# Side-chain substitutions in a minibinder against a sulfur relay protein

The target, a sulfur relay protein from Erwiniaceae, possibly one domain of it: MYMLHIITKSPVNFDIQSLFLTINSSDDVLTIQDGVLLSLNNNVYLKQIVKYSVNLYVLYEDISARGLIKQLSNLFIIVRYSEFIELTVKHTKQITW

The starting binder, a 64-residue minibinder: SDEEIFEFAKRNPDAVADILRIMEESANDPDHGLSEEDRKRIRREARELYEIYKRALEEREREQ

Predicted structure:
Amino acid sequence: MYMLHIITKSPVNFDIQSLFLTINSSDDVLTIQDGVLLSLNNNVYLKQIVKYSVNLYVLYEDISARGLIKQLSNLFIIVRYSEFIELTVKHTKQITW
Amino acid sequence: SDEEIFEFAKRNPDAVADILRIMEESANDPDHGLSEEDRKRIRREARELYEIYKRALEEREREQ
């Protein structure tokens, strides 16, 4: 695993096009904090991300805290803090958006 | 594993400190919809990570 992309901001509050230019098939994506809004179903950004064949993760504590579990896209694997820590350790580099 | 986390924390103490801060904010924010059971679990997990982080900082200081 090379790069973990940690998305902390809502899709409208960061340069998501730069994310698309940076992401590679050996990378993974984790949404936390307001970044969990990227993990909601029926959004155009999700269709673009799936083209890269990367693993997609969402932090349970943040999506649950915002009351959005029922709106979560089935493309995302729900992880807790222990798995977040392990994902961070497992990747060579981390980029925060 | 705890050993992998320890070595990561020695190399990246600020990243682990950020994770700990995020965990504390989640567990203690009264406006979030987390159950008390979830909050207790987060606090327990944060204590475990903090102990590893503290040992990593002590070892990093010794190596300087």

The site on the target is mostly helical. One stretch runs from Tyr60 to Arg66 and includes the acidic Glu61 and Asp62 and the small Ala65. Another presents a largely nonpolar surface made of Tyr81, Phe84, Ile85, Thr88 and Val89. The target's loops add Ile32, Gln33, Gly67 and Arg80, and a strand supplies Gln94. The binder meets this site with three helices and the loop between the second and third.

Nothing here is measured in an experiment: all structures and effects on binding are computed. Each trial makes one substitution in the parent, the best design so far, and is judged against it.

## Trial 1: Phe8Val

What happens when valine replaces Phe8 in the binder's first helix?

Prediction: Binding is expected to be much weaker. Phe8 rests against the target's Thr88 and Val89, whereas the valine variant cannot be placed reliably on the target. The shorter side chain probably leaves too much of that patch uncovered.

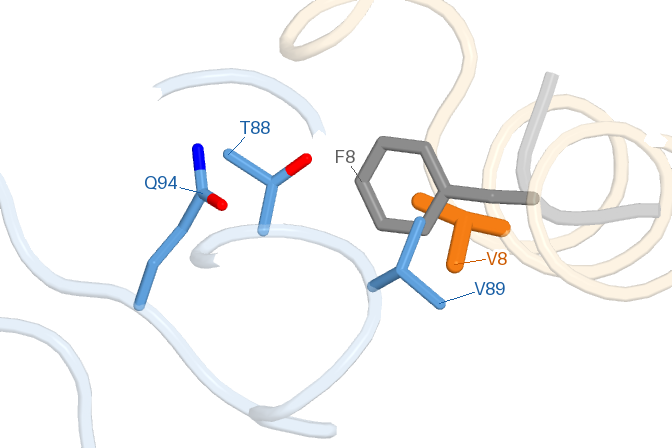
Phe8Val, with the old side chain in gray, the new one in orange and the target's Thr88, Val89 and Gln94 in blue. In every panel, a dashed line is a polar contact in that particular model; a bond that most other predictions lack is treated as absent in the text.

## Trial 2: His32Ser

How does the binder fare with serine in place of His32 in its loop?

Prediction: It outperforms the parent in silico, and Ser32 is carried forward. Both residues touch the target's Ala65, and the salt bridge from binder Arg41 to target Glu61 disappears. These contacts do not explain the gain.

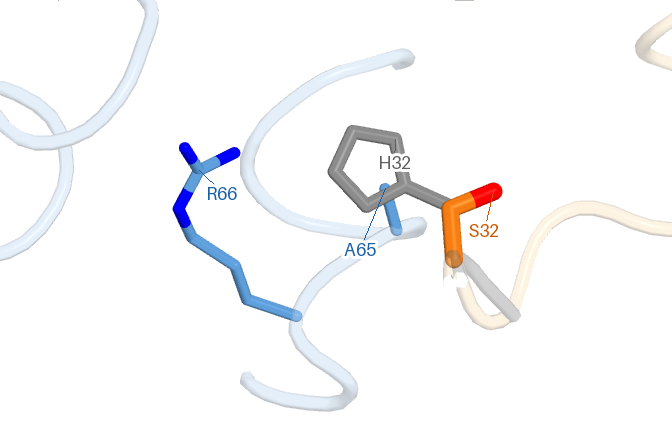
His32Ser beside the target's Ala65 and Arg66.

## Trial 3: Phe8Val

What does Phe8Val do with Ser32 now in the binder?

Prediction: Again there is a large predicted loss. The ring that covers target Thr88 and Val89 is gone, and no dependable binding arrangement emerges. The change in the loop does not compensate.

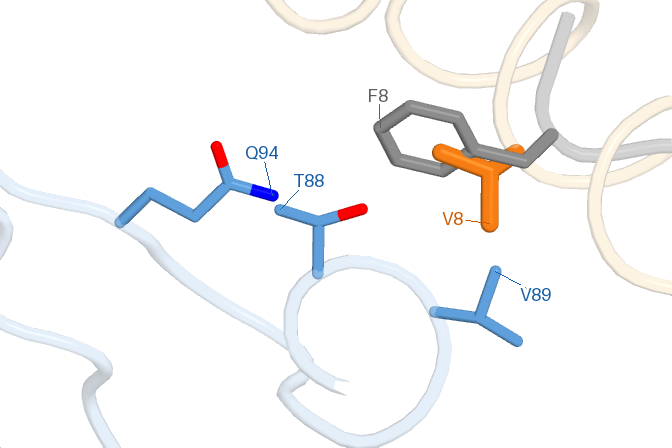
Phe8Val with the target's Thr88, Val89 and Gln94.

## Trial 4: Gly33Leu

What if Gly33 in the binder's loop becomes leucine?

Prediction: Predicted binding is much stronger, and this variant becomes the parent. Glycine offers only a hydrogen bond between its backbone and that of target Ala65. Leucine keeps the bond and also packs against the alanine, a nonpolar contact that plausibly accounts for the gain. Elsewhere, binder Arg41 regains its salt bridge to target Glu61, while binder Ser32 loses touch with Ala65.

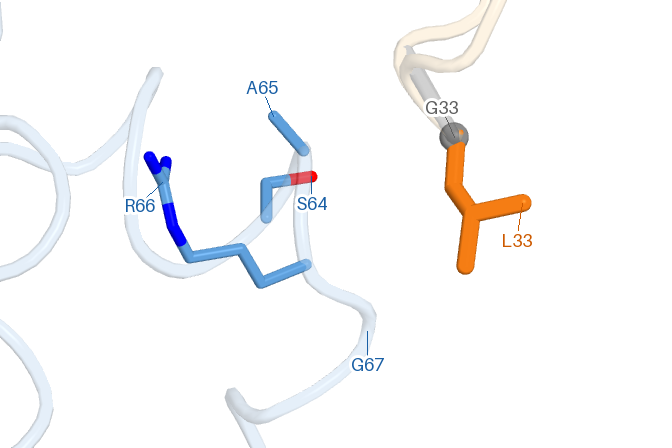
Gly33Leu near the target's Ser64, Ala65, Arg66 and Gly67.

## Trial 5: Phe8Ala

How does alanine compare with Phe8 in the binder's first helix?

Prediction: The variant is expected to be a far weaker binder. Alanine still touches target Val89 but no longer reaches Thr88. Hydrogen bonds from the binder's Ser1 backbone to target Glu86 and from binder Asp38 to target Tyr60 also vanish. As with valine, the side chain seems too small for this surface.

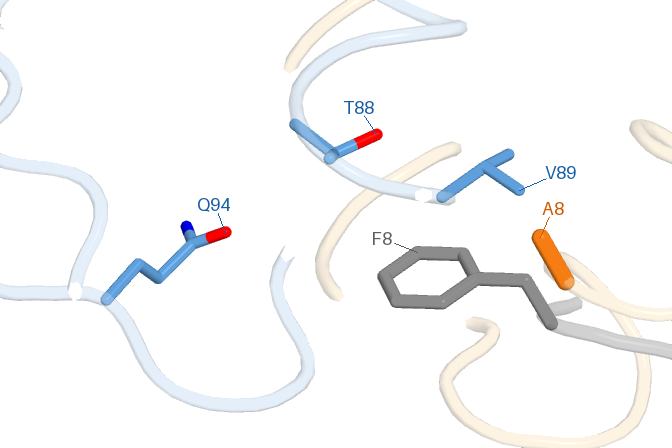
Phe8Ala alongside the target's Thr88, Val89 and Gln94.

## Trial 6: Leu33Tyr

What comes of exchanging the binder's loop residue Leu33 for tyrosine?

Prediction: The variant underperforms in silico, so Leu33 stays. Tyrosine retains the backbone bond and packing with target Ala65 and extends to Arg66 and Gly67, while binder Ser32 touches Ala65 again. Broader contact is not necessarily a better fit, and leucine may simply suit this spot better than a rigid ring with a polar tip.

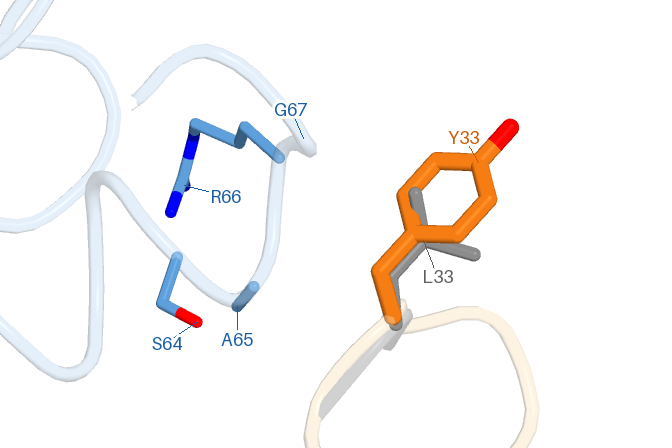
Leu33Tyr with the target's Ser64, Ala65, Arg66 and Gly67.

## Trial 7: Ile5Trp

What is the effect of tryptophan in place of Ile5 in the binder's first helix?

Prediction: Modelled binding weakens sharply. Ile5 makes a nonpolar contact with target Ile85, but with tryptophan the binder has no clearly defined position. The bulky double ring may not fit between the two helices.

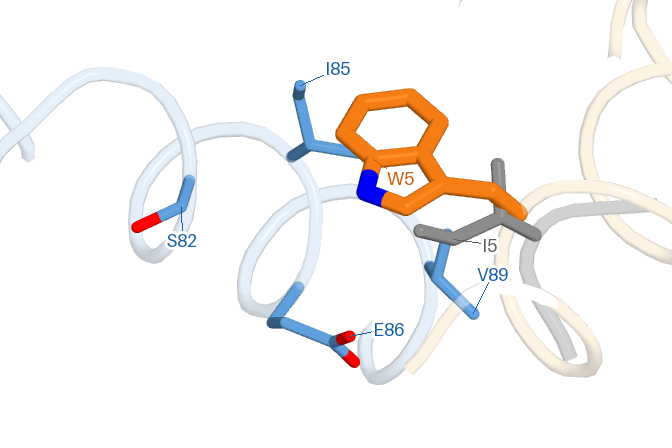
Ile5Trp, laid onto the parent's pose, with the target's Ser82, Ile85, Glu86 and Val89.

## Trial 8: Leu34His

How does the binder respond to histidine in place of its loop residue Leu34?

Prediction: The result is a predicted loss. Leucine lies against target Glu61, Ser64 and Ala65. Histidine keeps the Glu61 and Ala65 contacts and hydrogen-bonds to the Glu61 backbone, but gives up Ser64, and binder Asp38 loses its bond to target Tyr60. The new bond may not repay the cost of taking a polar ring out of water.

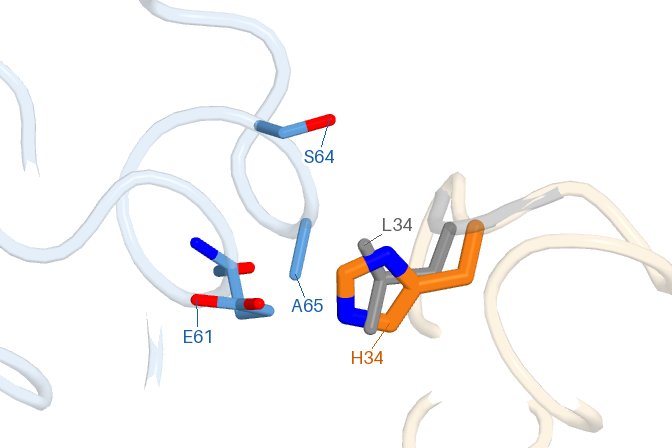
Leu34His beside the target's Glu61, Ser64 and Ala65.

## Trial 9: Leu34Gly

And if the binder's Leu34 becomes glycine?

Prediction: Predicted binding is weaker. Without a side chain, the residue only grazes target Ser64 and Ala65. Binder Asp38 trades its bond to target Tyr60 for a salt bridge to target Arg80, and binder Arg41 loses its bridge to target Glu61. Lost packing and a looser loop are likely causes.

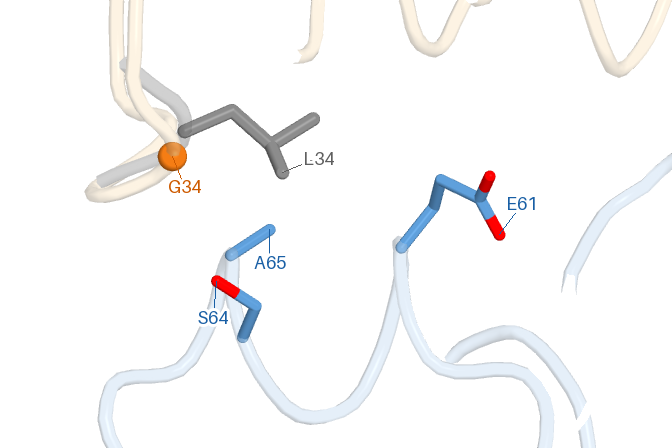
Leu34Gly near the target's Glu61, Ser64 and Ala65.

## Trial 10: Ile22Val

What follows when Ile22 in the binder's second helix changes to valine?

Prediction: This is expected to be a weaker binder than the parent. Both side chains contact target Tyr81, so the partner is unchanged. Valine is smaller by one carbon and presumably fills the space beside that ring less completely.

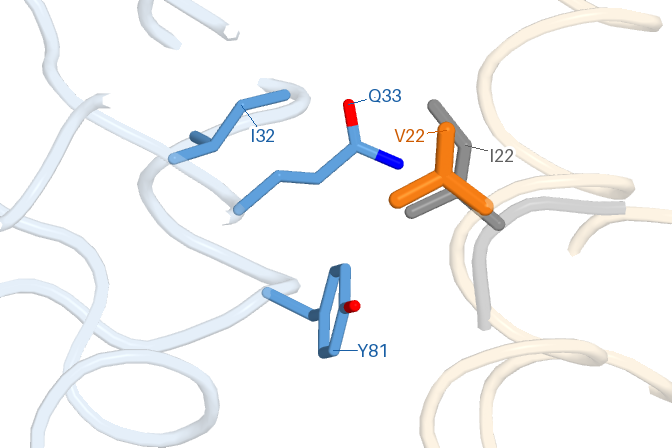
Ile22Val with the target's Ile32, Gln33 and Tyr81.

## Trial 11: Met23Tyr

What does tyrosine do in place of Met23, also in the binder's second helix?

Prediction: It brings a large predicted loss. Methionine leans on target Tyr81, and after the substitution the binder's placement is uncertain. A flexible, unbranched side chain may adapt to Tyr81 in a way that a stiff ring cannot.

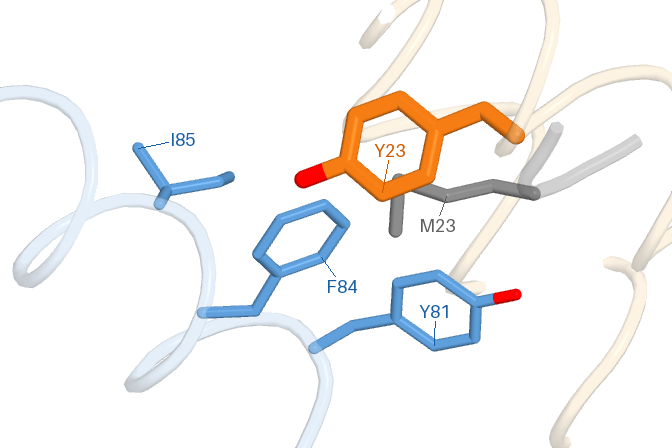
Met23Tyr beside the target's Tyr81, Phe84 and Ile85.

## Trial 12: Ile22Phe

How does phenylalanine compare with the binder's Ile22?

Prediction: There is a predicted gain, and Phe22 joins Ser32 and Leu33 in the parent. Where isoleucine touches only target Tyr81, phenylalanine also reaches the target's Ile32, Gln33 and Phe84, and its backbone hydrogen-bonds to Tyr81. Binder Ile19 picks up a contact with target Thr88. Together with the valine result, this suggests a recess that a larger nonpolar side chain fills better.

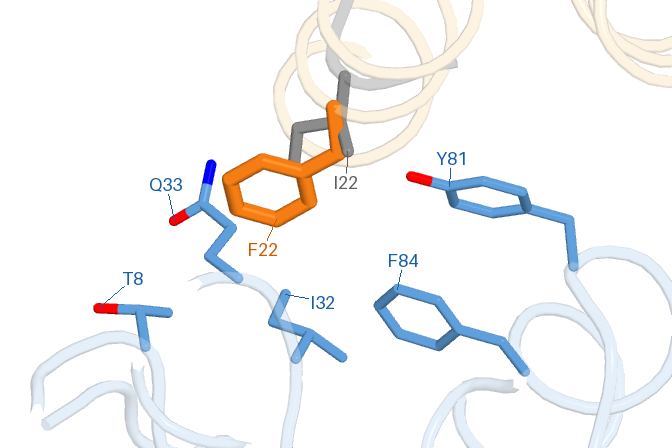
Ile22Phe among the target's Thr8, Ile32, Gln33, Tyr81 and Phe84.

## Trial 13: Glu25Ser

What if serine replaces Glu25 in the binder's second helix?

Prediction: Predicted binding is about the same, and the parent keeps Glu25. Glutamate hydrogen-bonds to target Gln33, while serine makes no consistent contact. The bond appears to add little, perhaps because water can satisfy both partners about as well.

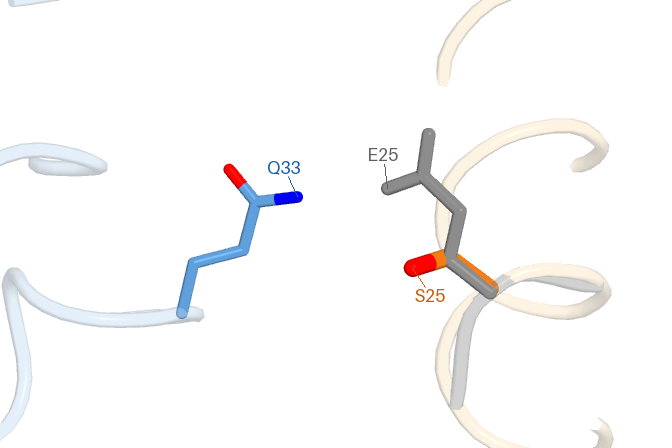
Glu25Ser with the target's Gln33.

## Trial 14: Met23Tyr

How does Met23Tyr fare with Phe22 as its neighbour in the binder?

Prediction: It underperforms by a wide margin in silico. This time tyrosine does contact target Tyr81, as methionine does, but the binder's third helix is disturbed. Its Asp38 loses the bond to target Tyr60, its Arg41 leaves target Arg80, and its Glu45 is no longer near the like-charged target Glu61. The ring may fit only at the expense of the surrounding interface.

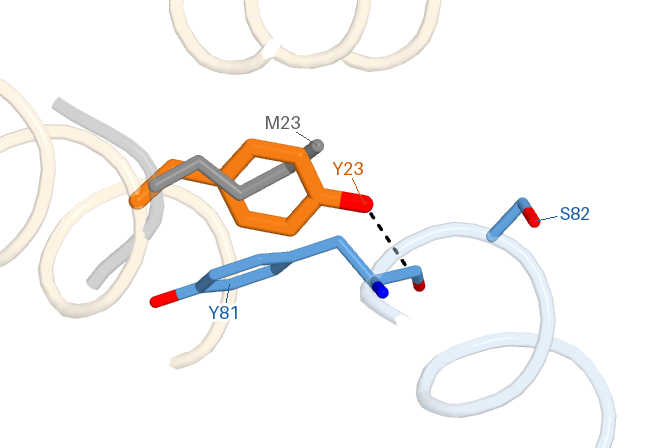
Met23Tyr near the target's Tyr81 and Ser82.

## Trial 15: Phe8Tyr

What happens when the binder's Phe8 becomes tyrosine?

Prediction: The two designs are about level in silico, and Phe8 stays. In this parent, phenylalanine contacts target Thr88, Val89 and Gln94. Tyrosine keeps the first two and hydrogen-bonds to Gln94, while binder Phe22 loses contact with target Gln33. Set beside valine and alanine, this suggests that the aromatic ring matters and the hydroxyl brings no net benefit.

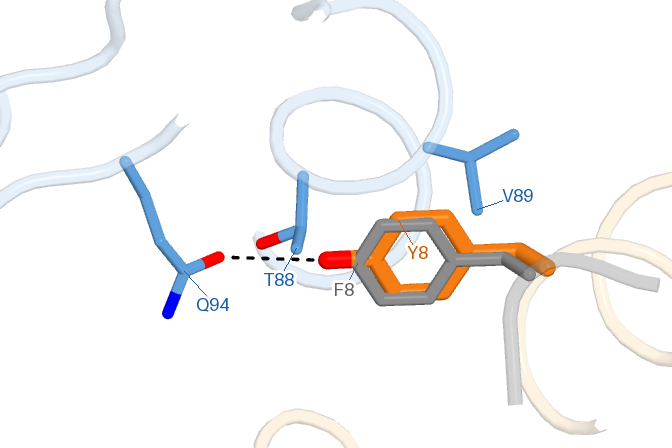
Phe8Tyr alongside the target's Thr88, Val89 and Gln94.

## Trial 16: Asp38Gly

What is the effect of glycine in place of Asp38 in the binder's third helix?

Prediction: Computed binding is far weaker. Aspartate hydrogen-bonds to target Tyr60, whereas glycine merely brushes target Ala65, and the whole binder shifts. Its Phe8 moves from target Thr88 and Val89 to Ile85 and Glu86, its Ile5 meets target Ser82, and its Ile19 leaves Thr88. Glycine tends to destabilize helices, which could explain effects so far from the substitution.

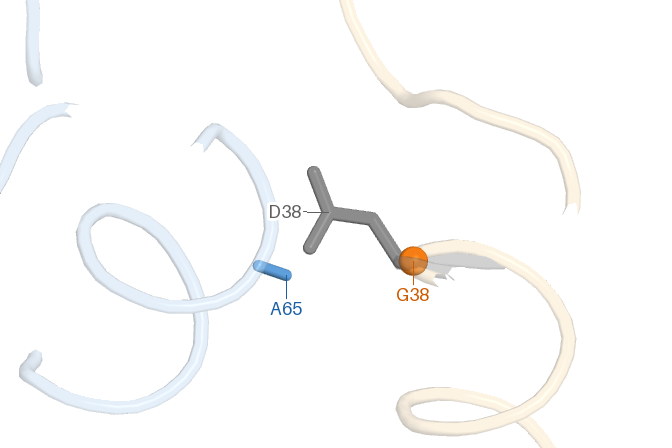
Asp38Gly, with the parent laid onto the new pose, near the target's Ala65.

## Trial 17: Ser26Trp

What comes of changing Ser26 in the binder's second helix to tryptophan?

Prediction: A much weaker binder is expected. Serine sits against target Tyr81 and hydrogen-bonds to both it and Asp62. The tryptophan variant yields no trustworthy model of the complex. It lacks the hydroxyl and is probably too large for the space between those residues.

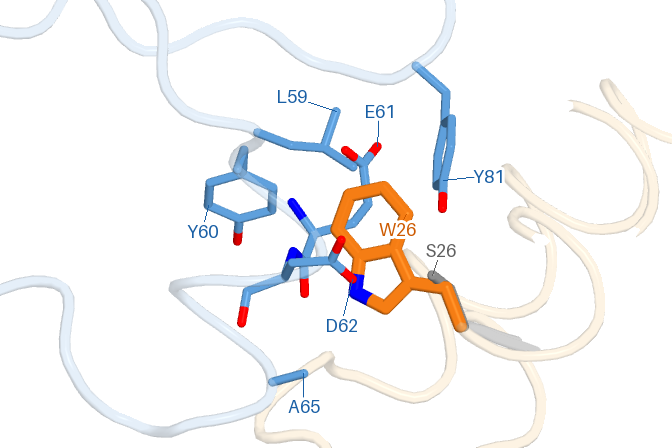
Ser26Trp, laid onto the parent's pose, with target residues including Glu61, Asp62, Ala65 and Tyr81.

## Trial 18: Leu34Tyr

How does tyrosine serve in place of Leu34 in the binder's loop?

Prediction: The predicted loss is large. Tyrosine preserves leucine's contacts with target Glu61 and Ala65 and adds hydrogen bonds to Asp62 and the Glu61 backbone, while binder Asp38 loses its bond to target Tyr60. As with histidine, new hydrogen bonds seem unable to offset the cost of fitting a polar ring here.

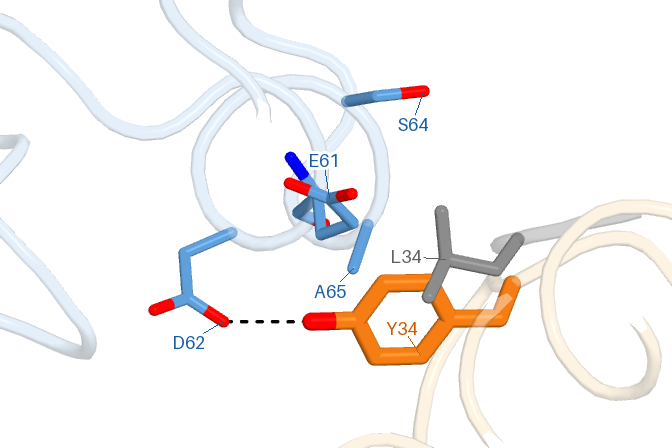
Leu34Tyr beside the target's Glu61, Asp62, Ser64 and Ala65.

## Trial 19: Asp38Glu

What if the binder's Asp38 becomes glutamate?

Prediction: Modelled binding is essentially unchanged, and the parent keeps Asp38. Glutamate only skims target Tyr60, without the hydrogen bond, and binder Arg41 loses both its salt bridge to target Glu61 and its packing with target Arg80. These contacts therefore look dispensable, so the loss with glycine more likely reflects backbone flexibility or the missing charge.

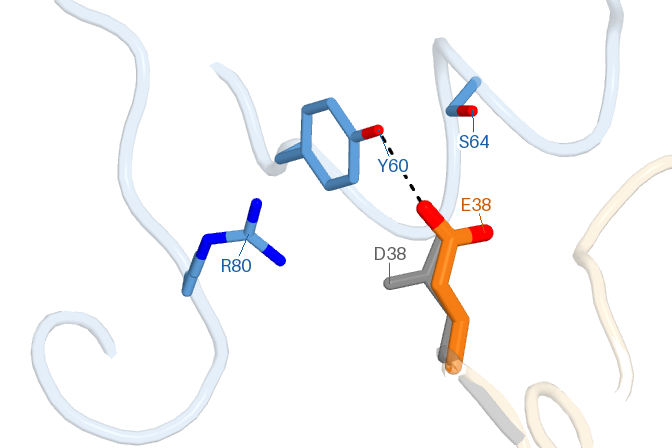
Asp38Glu with the target's Tyr60, Ser64 and Arg80.

## His32Ser/Gly33Leu/Ile22Phe

The best design of the series carries these three substitutions. It far outperforms the starting binder in silico, and its interface is predicted with confidence.

Its sequence: SDEEIFEFAKRNPDAVADILRFMEESANDPDSLLSEEDRKRIRREARELYEIYKRALEEREREQ

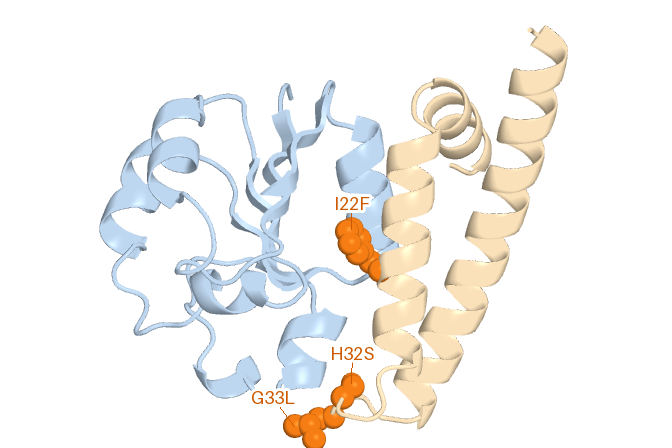
The whole final complex, with the target in pale blue, the binder in pale orange and the side chains changed by His32Ser/Gly33Leu/Ile22Phe as orange spheres.

## What does this target want from a binder?

The predictions favor well-fitted nonpolar side chains along the target helix from Tyr81 to Val89. Binder position 8 does best with an aromatic ring, phenylalanine or tyrosine, over target Thr88 and Val89. Binder position 22 prefers phenylalanine to isoleucine, and isoleucine to valine, with the ring spanning the target's Ile32, Gln33, Tyr81 and Phe84.

Around the target's Glu61 to Ala65, they favor leucine at binder positions 33 and 34 and serine at 32, though the reason for that serine is unclear. The binder's small Ser26 suits the space between target Asp62 and Tyr81, and binder position 38 accepts either acidic residue.

The predictions argue against small side chains at binder position 8, glycine at 33, 34 or 38, tryptophan at 5 or 26, tyrosine at 23 or 33, and polar rings at 34. Individual polar contacts are a poor guide: several can be lost at little predicted cost, and those added at positions 8 and 34 bring no predicted gain. Matching each side chain's size and shape to its patch of the target appears to matter more.